The target is UPF0122 protein GX096_05860 from a Clostridiales bacterium. Its binding site is mostly helical and mixes hydrophobic side chains with basic ones. The binder is a 94-residue minibinder. All structures and changes in binding described here are computed, and no measurement confirms them.

Target sequence: MGLPQRLEKSVEISTLCAFYGELLTDKQREALQMHYDEDLSLGEIAEQLGVSRQNVHELITRSAQKLRRYEDALGAAKNTNDLLRCLEQANDILHRVKDDVSSPKTRQDINEAIGLIDQTILRQEGEENEHGI

Starting binder sequence: SSRRRAIRAFFERLLARFEGGPIYLPLRAIYARFRSSSSDDDDDDFFDDDDDRDDDIVYEFLRAIKDSLSASSPSLRSEVQREFAELLRELRAA

The two are predicted to dock like this:
Amino acid sequence: MGLPQRLEKSVEISTLCAFYGELLTDKQREALQMHYDEDLSLGEIAEQLGVSRQNVHELITRSAQKLRRYEDALGAAKNTNDLLRCLEQANDILHRVKDDVSSPKTRQDINEAIGLIDQTILRQEGEENEHGI
Amino acid sequence: SSRRRAIRAFFERLLARFEGGPIYLPLRAIYARFRSSSSDDDDDDFFDDDDDRDDDIVYEFLRAIKDSLSASSPSLRSEVQREFAELLRELRAA
Repeated sequence: MGLPQRLEKSVEISTLCAFYGELLTDKQREALQMHYDEDLSLGEIAEQLGVSRQNVHELITRSAQKLRRYEDALGAAKNTNDLLRCLEQANDILHRVKDDVSSPKTRQDINEAIGLIDQTILRQEGEENEHGI
Repeated sequence: SSRRRAIRAFFERLLARFEGGPIYLPLRAIYARFRSSSSDDDDDDFFDDDDDRDDDIVYEFLRAIKDSLSASSPSLRSEVQREFAELLRELRAA
């Protein structure tokens, strides 16, 4: 299929692994990473794992379906992406408002708000679905 | 195993939260399937089918809660999400 569709699927699986990867067994996680992150063919993965190409296909299909089912039930990736999109839009608005404000104090307050939003976006994008207690 | 202990604790904590509620008995039935699944051991499948079976049951449990949450309070939804995040942390540590 075309490159944009293959890139979209790879981004989807990598994102879902960041949220739900701990539910996958080591074999499942490794097979998905080999195929979607490392671009190995099913045959190359089969050679590395010592199993048939059909077994690799089944393993990848079942593993991807598991990730999608959990996202259907929990929506954690969608919730995070919607939050990040909203924060980016708020930052865009704040940048436009800053350009129209003449008060130095008000401009400084807007810059502080932009900074807090930027920090939140960067922290969220840099974090997997891992949290300390 | 430590994986199954984490999943069992997750089920038990959420079951306690729904005790006395309208979905308690359906959720308890799903948990009963988890408890009995390890006795039907067809482990000659080479891709960890027992773990997949457990994971399918966790999915069914979460789906049943999600379906009921379309009429439930936001605080209960947040509580379920926190318990699931705790499950993931326990699985990572194991």

Each mutant is compared with the working design, the best so far.

## Mutant 1

Binder F46, in a loop, packs against target N55 and hydrogen-bonds to K27 through its backbone. Will F to D at position 46 let the binder engage the target more strongly?

No, less strongly, by prediction. D46 keeps the backbone bond but loses the packing, and binder D48 loses its salt bridge to K27. Extra negative charge may unsettle this already acidic loop. The starting design stays.

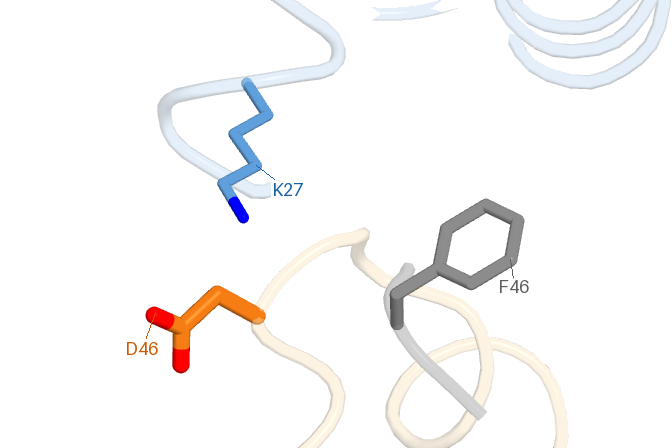
F to D at position 46 near target K27, with the old side chain gray, the new one orange and target residues blue. Dashes in these pictures mark polar contacts in a single prediction; the text counts only contacts that most of the models share.

## Mutant 2

Binder R63 grazes target D72 and A73, while binder L88 packs against L23. Do you estimate that R to W at position 63, with L to F at position 88, strengthens, weakens or preserves binding?

Weakens it greatly, by this estimate. No reliable pose emerges, and the pair is dropped. Either larger ring might crowd the interface.

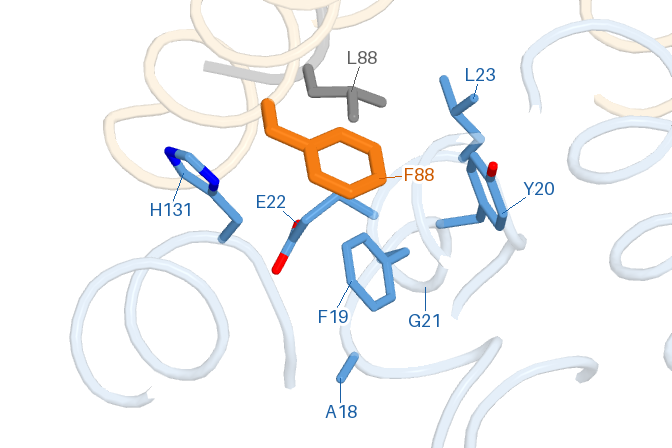
L to F at position 88, near target F19, E22 and L23.

## Mutant 3

Binder L62 rests against target Y70 and L74, and binder R89 has no lasting contact. Which way does predicted affinity move with L to R at position 62 and R to K at position 89?

Sharply downward, so neither is kept. The complex cannot be modelled with confidence. A charge pushed into a hydrophobic patch is the likelier cause, though position 62 is not tested alone.

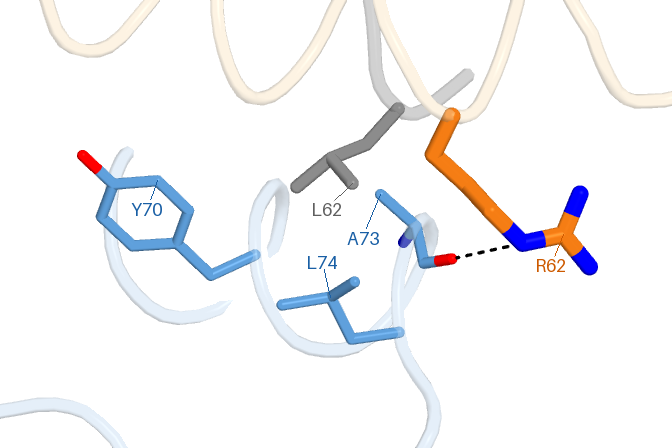
L to R at position 62, near target Y70, A73 and L74.

## Mutant 4

In helix 4, binder F84 packs against target Y20, L23, Y70 and L74, while E90 makes no regular contact. Will F to Y at position 84, with E to D at position 90, tighten the modelled binding?

Yes, it is predicted to be tighter, and this becomes the working design. The pose shifts, and Y84 hydrogen-bonds to the backbone of L74 and G75 while packing against L74 and N79. Binder R3 gains contacts with T25, K66 and Y70, and D90 stays unengaged. The added hydroxyl plausibly helps, but the replacements are not separated.

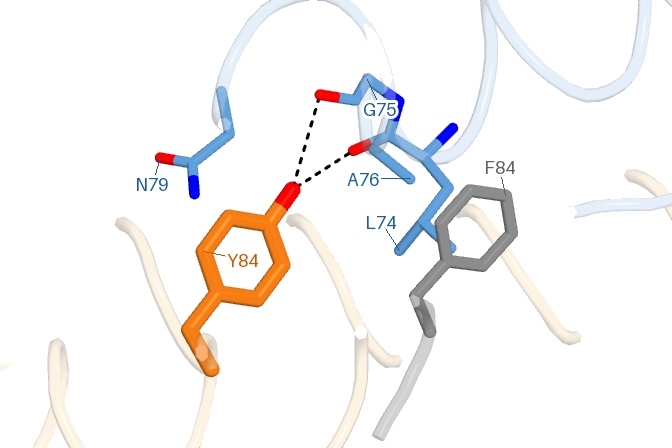
F to Y at position 84, near target L74, G75, A76 and N79.

## Mutant 5

Binder F46 now lies against target V51, N55 and L59, and F47 against N55 and E58. What is your estimate for binding with F to P at position 46 and F to S at position 47?

Preserved, by this estimate, and the working design stays. Neither new residue holds a contact, so the loop's aromatic packing appears dispensable in this pose.

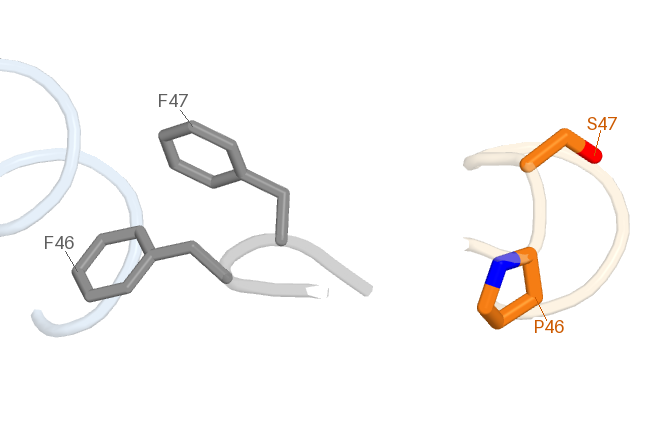
F to P at position 46 and F to S at position 47, with no target residue close enough to draw.

## Mutant 6

Binder D52, in helix 3, has no stable partner in the current pose. In which direction does predicted affinity move with D to E at position 52?

Nowhere; it stays about level, and D52 remains. The longer acid finds no partner either, which probably explains the result.

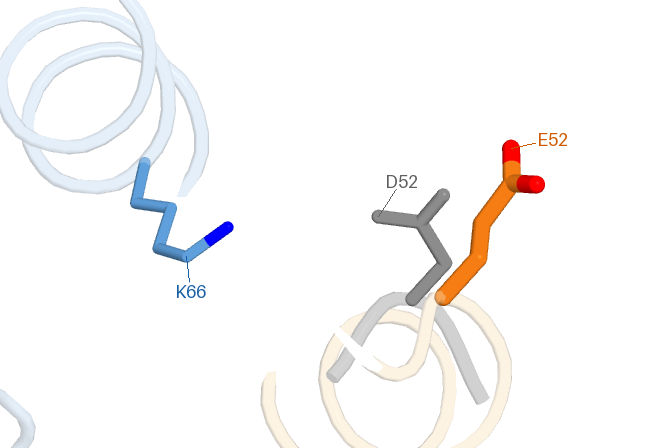
D to E at position 52, near target K66.

## Mutant 7

Binder D56, also in helix 3, forms a salt bridge with target R69. Will D to P at position 56 give stronger predicted engagement?

No, far weaker, and the replacement is discarded. No dependable pose is found. Proline lacks the backbone NH that a helix uses for hydrogen bonding, so it probably distorts this one.

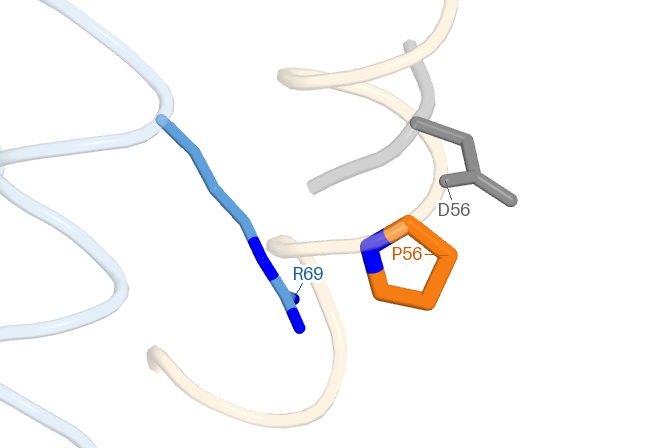
D to P at position 56, near target R69.

## Mutant 8

Binder A93, near the end of helix 4, only brushes target H131. Would you expect A to H at position 93 to strengthen, weaken or preserve binding?

The estimate is that it preserves binding, and A93 stays. H93 merely grazes E128, suggesting that this position is too peripheral to matter much.

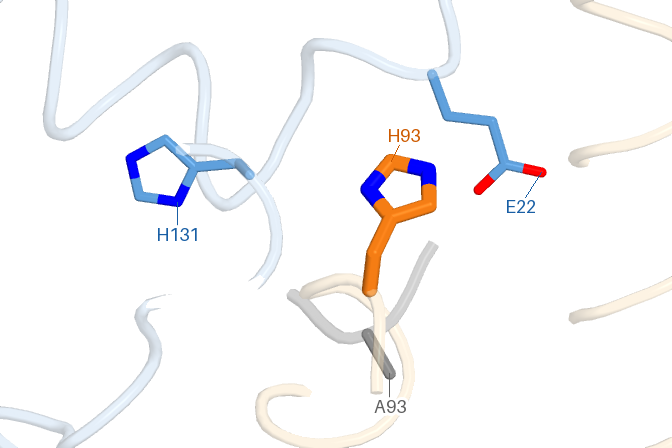
A to H at position 93, near target E22 and H131.

## Mutant 9

Binder D51 has no persistent contact. Binder R92 packs against target A18 and F19, forms a salt bridge with E128, and hydrogen-bonds with Q124 and H131. Where does predicted affinity go with D to N at position 51 and R to Q at position 92?

It hardly moves, and neither is adopted. N51 stays free, while Q92 retains contact with F19 and H131. The lost salt bridge seems to contribute little.

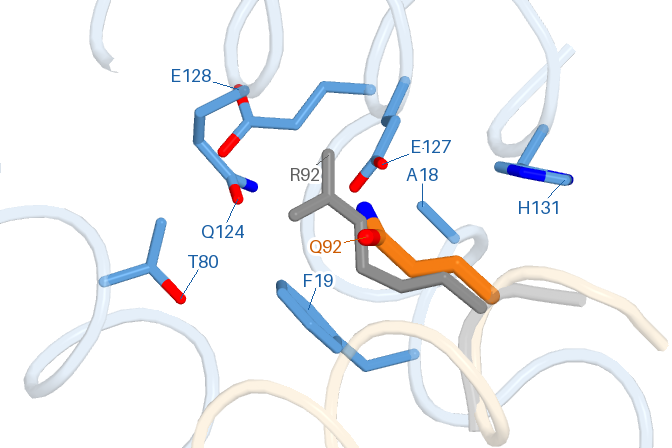
R to Q at position 92, near target F19, E128 and H131.

## Mutant 10

Binder D52 still lacks a steady partner. Will D to A at position 52 make the modelled binder hold the target more strongly?

No, about as strongly, so the working design stands. A52 is also unengaged, and this pose apparently needs no charge here.

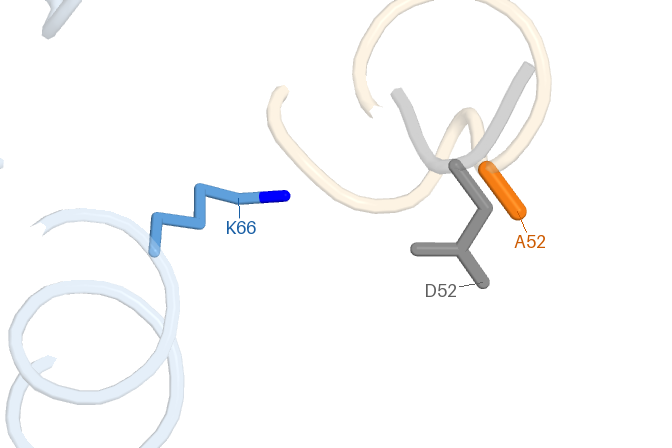
D to A at position 52, near target K66.

## Mutant 11

Binder R3 hydrogen-bonds to target Y70 and the L23 backbone, and lies against T25 and the similarly charged K66. The binder's own K66 packs against target L74. How do you estimate binding responds to R to Y at position 3 with K to V at position 66?

It weakens greatly, by this estimate, and both are dropped. No trustworthy pose remains. Losing arginine's hydrogen bonds or lysine's reach could be responsible.

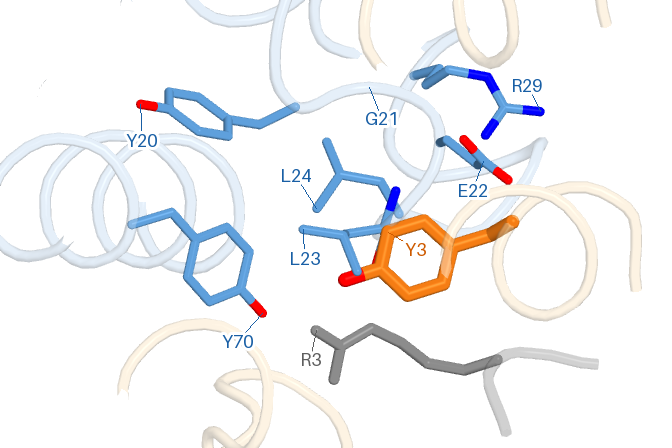
R to Y at position 3, near target L23, L24 and Y70.

## Mutant 12

Binder D44, in the loop, holds no contact, while R92 touches target A18, F19, Q124, E128 and H131. Which way does computed affinity move with D to Y at position 44 and R to Y at position 92?

It stays roughly put, and neither is kept. Y44 finds no partner, and Y92 keeps only the packing against A18 and F19. Again, arginine's polar contacts look optional.

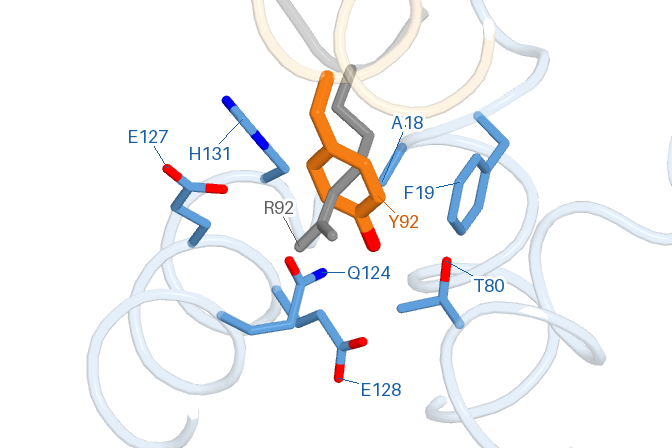
R to Y at position 92, near target A18, F19 and E128.

## Mutant 13

Binder F46 packs against target V51, N55 and L59, and D56 pairs with R69. Will F to Q at position 46, with D to Q at position 56, strengthen predicted binding?

No, it is about as strong, and the working design stays. Both Q46 and F47 lose contact, while Q56 hydrogen-bonds to R69. A neutral residue seems adequate at 56, supporting the idea that proline's problem is the backbone.

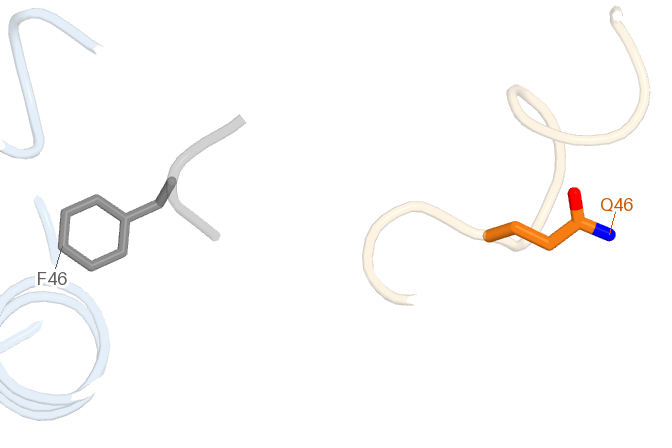
F to Q at position 46, with no target residue close enough to draw.

## Mutant 14

Binder D55, in helix 3, forms a salt bridge with target K66 and a hydrogen bond with Y70. By your estimate, does D to Q at position 55 strengthen, weaken or preserve binding?

Strengthens it, by this estimate, giving a new working design. The pose shifts, and Q55 hydrogen-bonds to Q28 and the L23 backbone, packs against L24 and K66, and bonds to Y70 through its own backbone. Binder R3 moves away from target K66 to bond with the E22 and L24 backbone. Glutamine is longer and can donate hydrogen bonds, which likely outweighs the lost salt bridge.

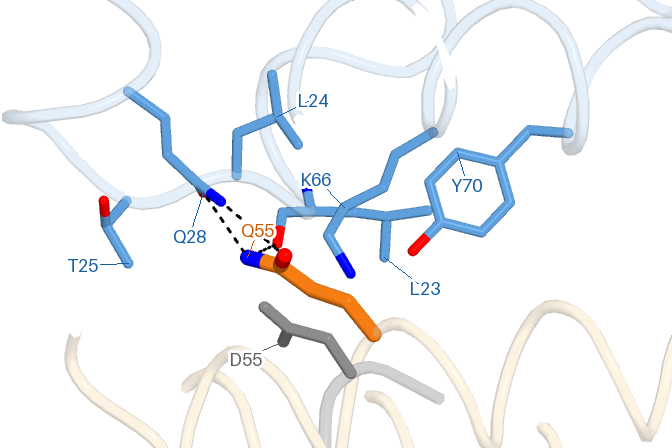
D to Q at position 55, near target L23, L24, Q28, K66 and Y70.

## Mutant 15

Binder Y84 now hydrogen-bonds to the backbone of target F19 and packs against Y20, L23 and L74. Which direction does predicted affinity take with Y to R at position 84?

Downward, so Y84 stays. R84 keeps the F19 bond and touches Y20, L74 and A76, but loses L23. A flexible, charged chain probably suits this hydrophobic patch less well than a ring.

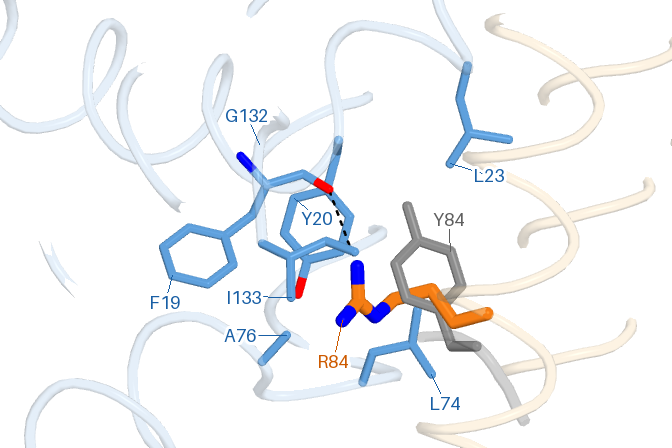
Y to R at position 84, near target F19, Y20, L23 and L74.

## Mutant 16

In this pose, binder D52 forms salt bridges with target R62 and K66. Will D to T at position 52 let the modelled binder engage more strongly?

No, about as strongly, and D52 is retained. T52 only skims Q28 and K66, while binder Q55 gains a hydrogen bond to target K66, perhaps compensating.

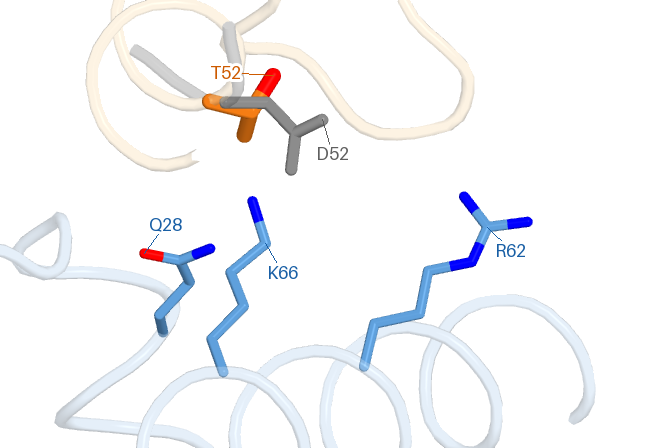
D to T at position 52, near target Q28, R62 and K66.

## What the target wants

The best design is mutant 14, carrying D to Q at position 55, F to Y at position 84 and E to D at position 90. It is predicted to bind far better than the start, with a confidently modelled interface.

Final binder sequence: SSRRRAIRAFFERLLARFEGGPIYLPLRAIYARFRSSSSDDDDDDFFDDDDDRDQDIVYEFLRAIKDSLSASSPSLRSEVQREYAELLRDLRAA

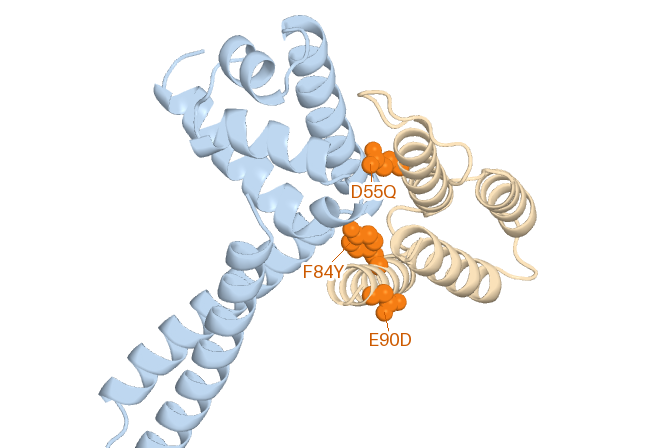
The final complex, with the target pale blue, the binder pale orange and the changed side chains as orange spheres.

The predictions favor glutamine at binder position 55, reaching target Q28 and the L23 backbone, and tyrosine at 84, against Y20, L23 and L74. They also support keeping binder R3, L62, R63, K66 and L88, although each is replaced only as part of a pair. In the final model, R3 bonds to target backbone, R63 and K66 pair with target D72, and L88 packs against F19 and E22.

Binder positions 52, 92 and 93 appear tolerant, as do 46 and 47 with the neutral replacements tried, and several salt bridges prove expendable in the models. The predictions argue against proline at 56, arginine at 84, aspartate at 46 and, less certainly, charge at 62 or larger rings at 63 and 88.